# Fitting a nanobody to an ArsR/SmtB transcription factor

An arginine projects from a helix of our target, with leucine, valine and phenylalanine for neighbors. The protein is an ArsR/SmtB family transcription factor from Micromonosporaceae, and the binder is a nanobody. All structures and binding changes here are computed predictions, not experimental observations.

Target: MAESDRSATNEPIDTAAAVLQALASPIRLRIVLDVIDQEATAGELAERLGVGYTTLAKHLRHLRVAGLVRRRRSANHVRYVATPSAVLLVRAIFVTTGPDGEHGTQVRGALPRH

Starting nanobody: QVQLQESGGGLEQPGGSLRLSCATSGVDFRIILSGWYRQAPGKQRELVATFASSVSAEYADFVEGRFTISRDNAKNTVYLQMNGLRPEDTAVYYCHALVFLISTNQYGQYWGQGTQVTVSS

Predicted structure:
């Protein structure tokens, strides 16, 4: 299982593309944001995001294979947590693609820019 | 709807310390990601430190163990403790937050106005 996935991503370019592909989904982005906020079981995520458990499990596997979430055992439950890589990438995506929020104009006006 | 306000900047000597604060105000939000960025004159803004509640803090390589990010959830305030200050740390420091807006079930991102840190040689 994980063996074939690891073999398929030996090249750095293939690894980068797989990570980007895992994040190229609004639902997977929301899953990552939810587990950055707090760790959760698949059932909790399914309930909070309003998606079926089987569908959510497939998304979680996709994210886990890409190294964006990991599993942590807690009592008799598996909980999902975001990895440092996921935090880094999600932050970069939002900073790059979004407007500077409510304060973007003020930040740009603080220093001359070329 | 959400506002960030930095404070704690100022003039320091090499080897000195400063503690920056970023207070977040508003209603019905949760902070998902917090970060400190800096921008020196003529340079691009660069990440200094990040904090998230479920993941260990991360730092840029140039920090070299001198800075520590932390958050007081009760005050919705993020701190950057800066020790061992160097002239090259001179910059405007900005805080950034990605928040979950509870009433609208949406995410928003916000920047502070910046606080100047100057380290004289």
């Amino acid at each position: 299982m994980a063996e074939s996935d690891r073999s398929a991503t030996n090249e750095p370019i293939d690894t980068a593309a797989a990570v980007l592909q895992a994040l190229a989904s609004p639902i997977r982005l929301r899953i990552v944001l939810d587990v950055i906020d707090q760790e959760a079981t698949a059932g909790e995520l399914a309930e909070r995001l309003g998606v079926g458990y089987t569908t959510l499990a497939k998304h979680l596997r996709h994210l886990r294979v890409a190294g964006l979430v990991r599993r942590r055992r807690s009592a008799n439950h598996v909980r999902y947590v975001a990895t440092p890589s996921a935090v880094l990438l999600v932050r970069a995506i939002f900073v790059t693609t979004g407007p500077d929020g409510e304060h973007g104009t003020q930040v740009r006006g603080a220093l001359p820019r070329h | 709807q959400v506002q960030l306000q930095e404070s704690g900047g100022g003039l320091e000597q090499p080897g000195g310390s400063l503690r920056l604060s970023c207070a977040t105000s508003g209603v019905d939000f949760r902070i998902i990601l917090s970060g400190w960025y800096r921008q020196a004159p003529g340079k691009q803004r660069e990440l200094v430190a990040t904090f998230a509640s479920s993941v260990s803090a991360e730092y840029a390589d140039f920090v070299e163990g001198r800075f520590t990010i932390s958050r007081d959830n009760a005050k919705n305030t993020v701190y950057l403790q800066m020790n061992g200050l160097r002239p090259e740390d001179t910059a405007v420091y900005y805080c950034h937050a990605l928040v979950f807006l509870i009433s609208t079930n949406q995410y928003g991102q916000y920047w502070g106005q910046g606080t100047q840190v100057t380290v004289s040689s």

Numbering runs sequentially along each chain, without an antibody scheme. Every substitution is in the binder, and each variant is compared with the baseline, the best design so far.

## 1. Positions 104 and 108

Problem: What do T104→S and G108→E do in CDR3?

Solution: The pair is predicted to be beneficial and becomes the baseline. Neither position touches the target steadily, before or after. The pose shifts and binder N105 gains a backbone hydrogen bond to target R30, so the benefit may be indirect.

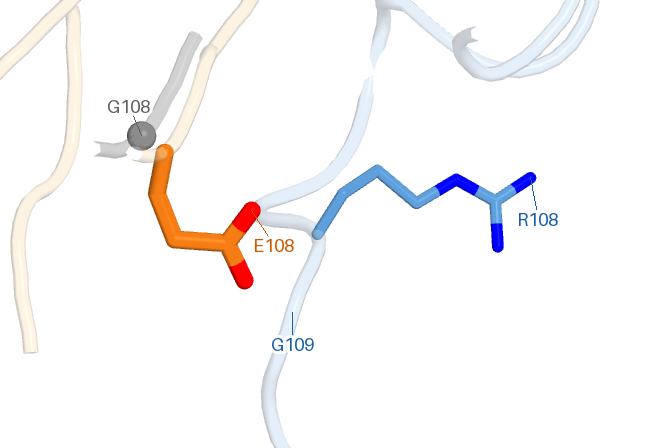
G108→E near target R108 and G109, with the old side chain gray, the new one orange and the target's residues blue. The close-ups each come from a single predicted structure, whose polar contacts are dashed; the text counts only contacts that most of the models share.

## 2. Positions 33 and 107

Problem: How does L33→V in CDR1 fare with Y107→R in CDR3?

Solution: This variant ranks far worse. In the baseline, binder L33 rests against target I36 and R91, and binder Y107 against target R30 and L33. The variant has no reliable pose, so we cannot trace the damage to either substitution.

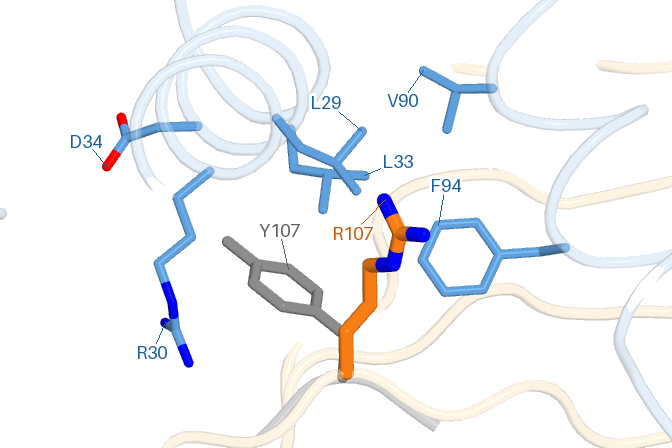
Y107→R overlaid on the baseline pose, with target R30, L33 and F94.

## 3. Position 52

Problem: What follows from A52→G in CDR2?

Solution: It is expected to hurt. Alanine only grazes target I36 and V87, and glycine makes no steady contact. Binder S53 gains a hydrogen bond to the target I36 backbone, but losing the methyl group and loosening the loop may cost more.

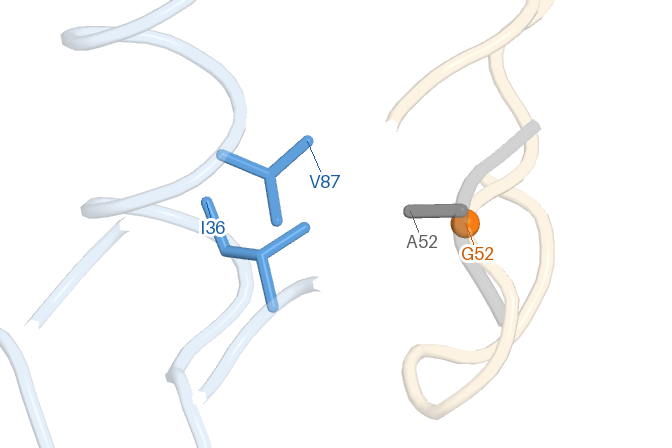
A52→G with target I36 and V87.

## 4. Position 54

Problem: Does S54→T in CDR2 make a difference?

Solution: It is predicted to be advantageous and is carried forward. Threonine keeps serine's hydrogen bonds to the backbone of target V35 and I36, and also packs against target I36 and Q38. The extra methyl probably adds contact without sacrificing the hydroxyl's role.

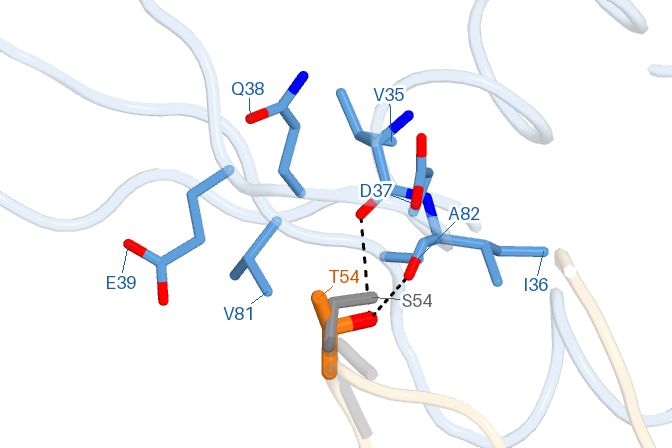
S54→T with target V35, I36 and Q38.

## 5. Position 107

Problem: What happens with Y107→V in CDR3?

Solution: It is predicted to be strongly deleterious. Tyrosine lies against target L33, whereas valine meets target F94 in a different pose. A short side chain may lack the reach to preserve the original arrangement.

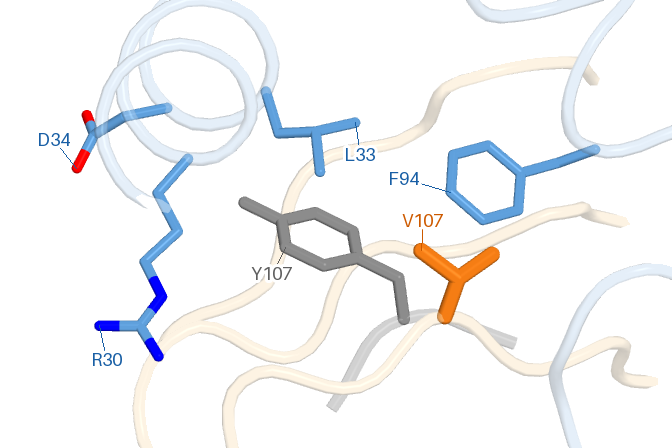
Y107→V with target L33 and F94.

## 6. Position 105

Problem: How does N105→E in CDR3 compare?

Solution: It ranks worse. Asparagine makes a backbone hydrogen bond to target R30, while glutamate hardly reaches that residue, despite their opposite charges. The lost bond may outweigh a new contact between binder E58 and target L88.

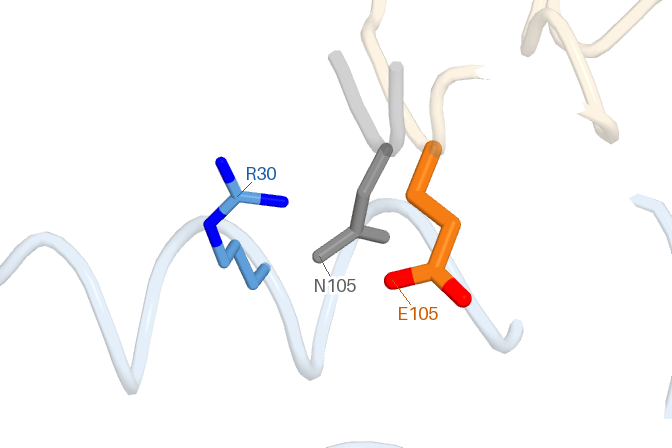
N105→E with target R30.

## 7. Positions 58 and 98

Problem: What comes of E58→I in CDR2 with L98→I in CDR3?

Solution: The combination is predicted to be neutral and is not kept. Position 58 goes from no steady contact to packing against target P84 and L88, while position 98 stays on target F94. However, binder T54 loses both hydrogen bonds to the target backbone, so gains and losses may cancel.

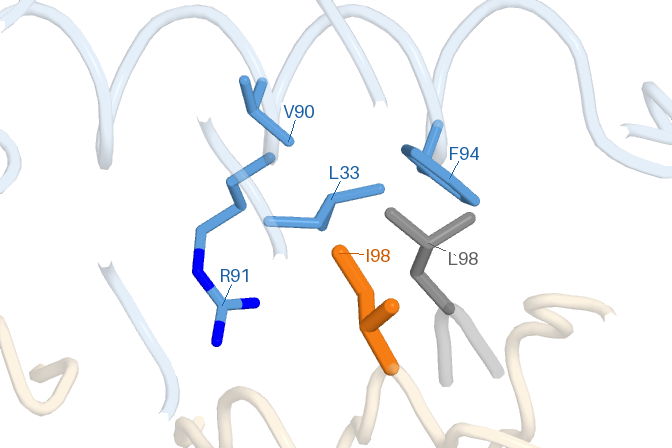
L98→I with target V90, R91 and F94.

## 8. Positions 34 and 107

Problem: What about S34→Y in CDR1 with Y107→E in CDR3?

Solution: Together they are expected to hurt badly. Binder S34 had a backbone hydrogen bond to target R91, and binder Y107 covered target L33. No dependable pose emerges. Glutamate is a poor chemical partner for leucine, but either substitution could be responsible.

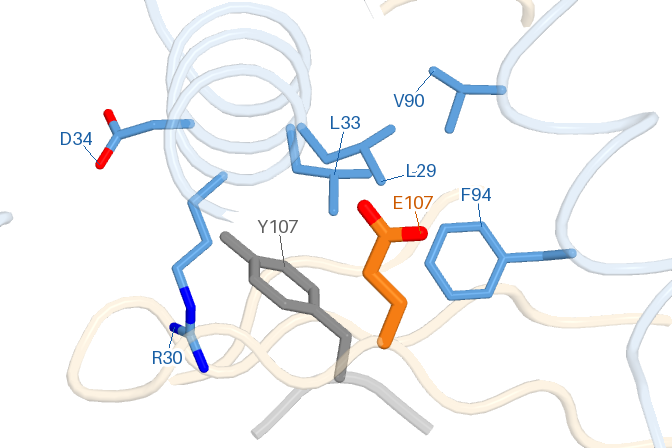
Y107→E overlaid on the baseline pose, with target R30, L33 and D34.

## 9. Position 98

Problem: What is the effect of L98→Y in CDR3?

Solution: It is predicted to be severely damaging. Leucine sits against target F94, while the tyrosine variant cannot be placed with confidence. The larger, rigid ring may not fit the space.

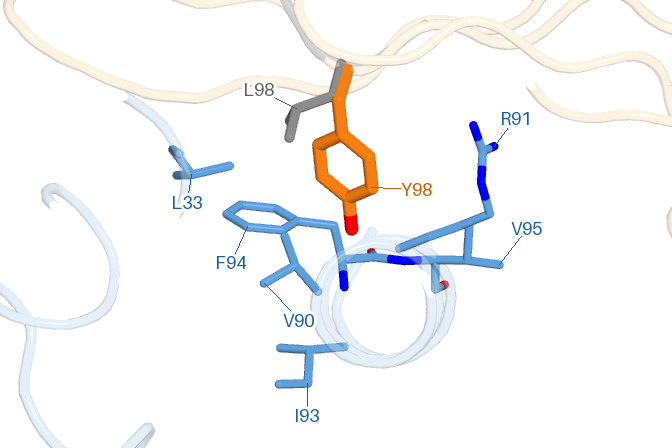
L98→Y overlaid on the baseline pose, with target V90, F94 and V95.

## 10. Positions 54 and 98

Problem: Where do T54→S in CDR2 and L98→M in CDR3 lead?

Solution: The variant ranks much worse. Methionine still meets target F94, but serine only brushes target I36 and D37, without threonine's hydrogen bonds. Binder S34 also loses its bond to target R91. Undoing the earlier threonine gain probably contributes, though methionine's share is unknown.

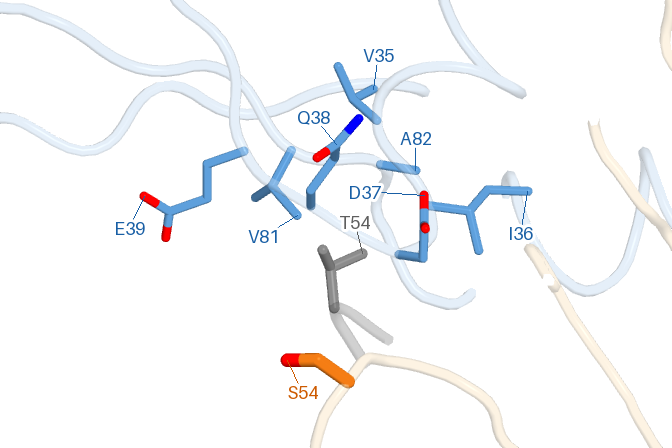
T54→S with target V35, I36 and D37.

## 11. Positions 31 and 34

Problem: How do I31→T and S34→R play out in CDR1?

Solution: They are predicted to be highly deleterious. Position 31, previously just skimming target D37, now hydrogen-bonds to it. Position 34 trades its backbone bond to target R91 for a salt bridge with D37. Meanwhile, binder R30 loses its own bridge to D37 and lands near target R48, a like charge. The new polar contacts seem to displace a better arrangement.

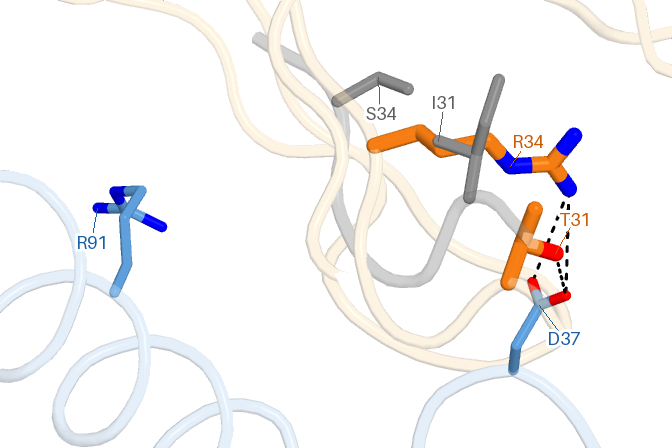
S34→R and I31→T with target D37 and R91.

## 12. Position 98

Problem: What does L98→I in CDR3 do alone?

Solution: It is expected to help and joins the baseline. Isoleucine keeps leucine's contact with target F94. As the pose shifts, binder I32 reaches target L33, binder L33 reaches target V87, and binder T50 hydrogen-bonds to target R91. Branching nearer the backbone may seat the nanobody better. This also suggests that E58→I offset the benefit in variant 7.

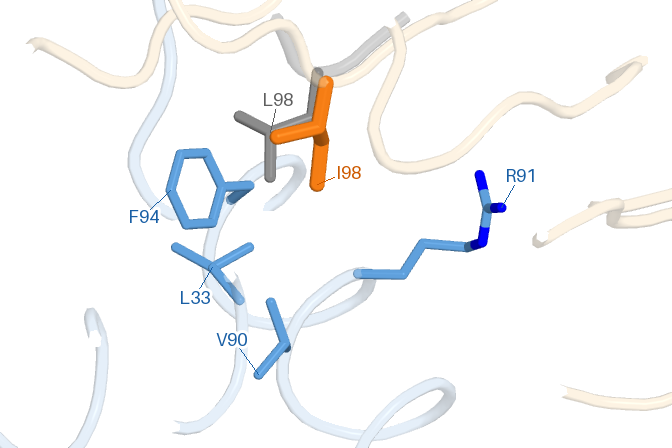
L98→I with target L33, V90, R91 and F94.

## 13. Position 102

Problem: Does I102→L in CDR3 matter?

Solution: It is predicted to be tolerated, with no gain, so the baseline stands. Neither side chain contacts the target steadily, which probably explains the indifference.

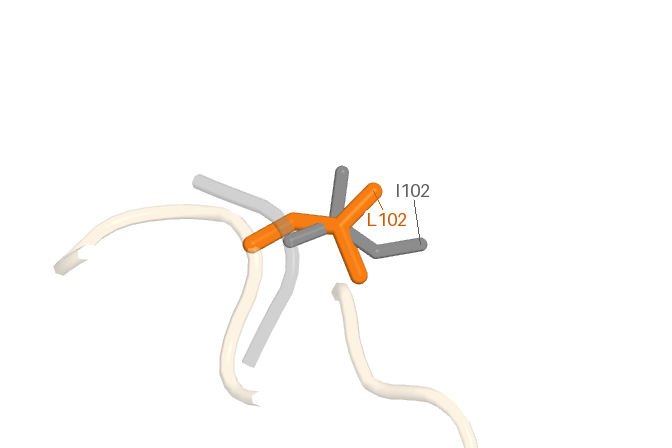
I102→L, with no target residue close enough to draw.

## 14. Positions 32 and 34

Problem: What results from I32→N and S34→Q in CDR1?

Solution: This pair ranks worse. Isoleucine's packing against target L33, I36 and D37 gives way to a hydrogen bond with the target L33 backbone. Glutamine retains the backbone bond to target R91. Binder R30's salt bridge and binder T54's hydrogen bonds disappear, plausibly costing more than the new contacts repay.

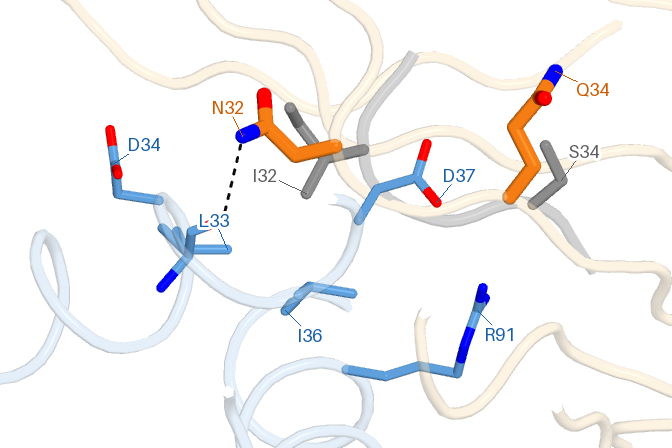
I32→N and S34→Q with target L33, I36, D37 and R91.

## 15. Position 53

Problem: How does the design respond to S53→D in CDR2?

Solution: The change is predicted to be neutral and is left behind. Serine hydrogen-bonds to the backbone of target D37, whereas aspartate simply rests against that residue. Binder S34 and T50 also lose their bonds to target R91. These contacts do not explain the even outcome.

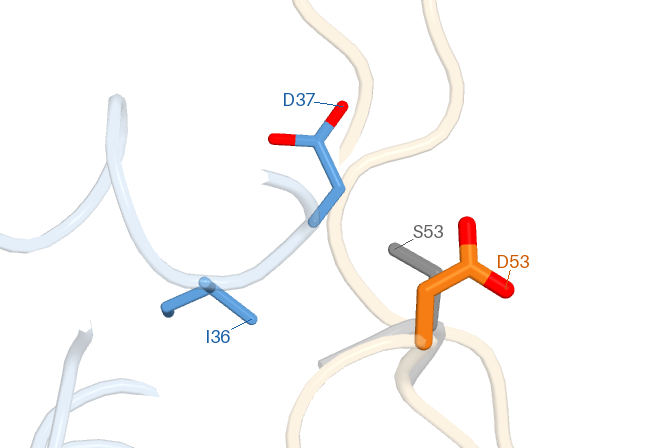
S53→D with target I36 and D37.

## 16. Positions 33 and 56

Problem: What do L33→I in CDR1 and S56→G in CDR2 bring?

Solution: The variant ranks better and becomes the baseline. Leucine touches target V87 and R91, and isoleucine adds I36 and V90. Position 56 makes no steady contact either way. Binder A52 and V55 gain packing, while binder S34 and T50 lose their bonds to target R91. Fuller hydrophobic contact may explain the gain, though neither substitution is tested alone.

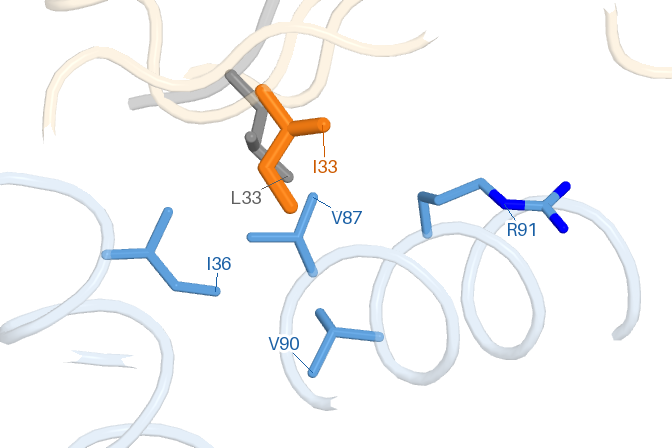
L33→I with target I36, V87, V90 and R91.

## 17. Positions 33 and 98

Problem: What happens when I33→V in CDR1 accompanies I98→T in CDR3?

Solution: The pair is predicted to be very damaging and is dropped. Valine keeps target V87 and R91 but loses I36 and V90. Binder I98 had settled against target V90, R91 and F94, whereas threonine only skims target L33 and F94. Both replacements are smaller and threonine is polar, probably leaving this hydrophobic surface underfilled.

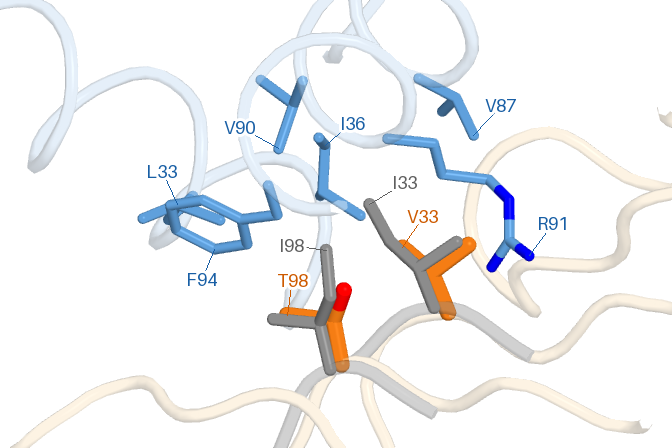
I33→V and I98→T with target I36, V87, V90, R91 and F94.

## The final design

Variant 16 is the best overall and ranks far better than the start, with a confidently predicted interface. It carries L33→I, S54→T, S56→G, L98→I, T104→S and G108→E.

Final nanobody: QVQLQESGGGLEQPGGSLRLSCATSGVDFRIIISGWYRQAPGKQRELVATFASTVGAEYADFVEGRFTISRDNAKNTVYLQMNGLRPEDTAVYYCHAIVFLISSNQYEQYWGQGTQVTVSS

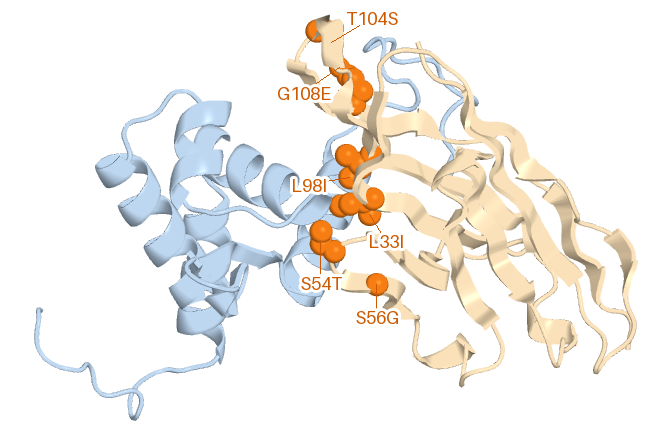
The whole final complex, with the target pale blue, the binder pale orange and side chains that differ from the start as orange spheres.

## What this target wants

The predictions favor close-fitting aliphatic side chains on the surface formed by target I36, V87, V90, R91 and F94. Isoleucine suits binder positions 33 and 98, with clearer evidence at 98. Binder I32 and V55 extend the packing, A52 supplies a useful methyl, and the ring of Y107 spans target L33 and F94.

Around that core, the favored design has binder T54 hydrogen-bonding to the target V35 and I36 backbone, binder R30 pairing with target D37, and binder N105 making a backbone bond to target R30. Framework Y37, L47 and T50's neighboring CDR2 surface gather around target R91, while binder Q109 and W111 meet target F94 and V95. Binder E108 lies near target E102, a like charge, so its own value is uncertain.

The predictions argue against tyrosine at binder position 98, valine at 107, glycine at 52 and glutamate at 105. Larger residues at 34 and valine at 33 also fare poorly, though only in combinations. Above all, they disfavor new polar contacts that come at the expense of established packing and hydrogen bonds.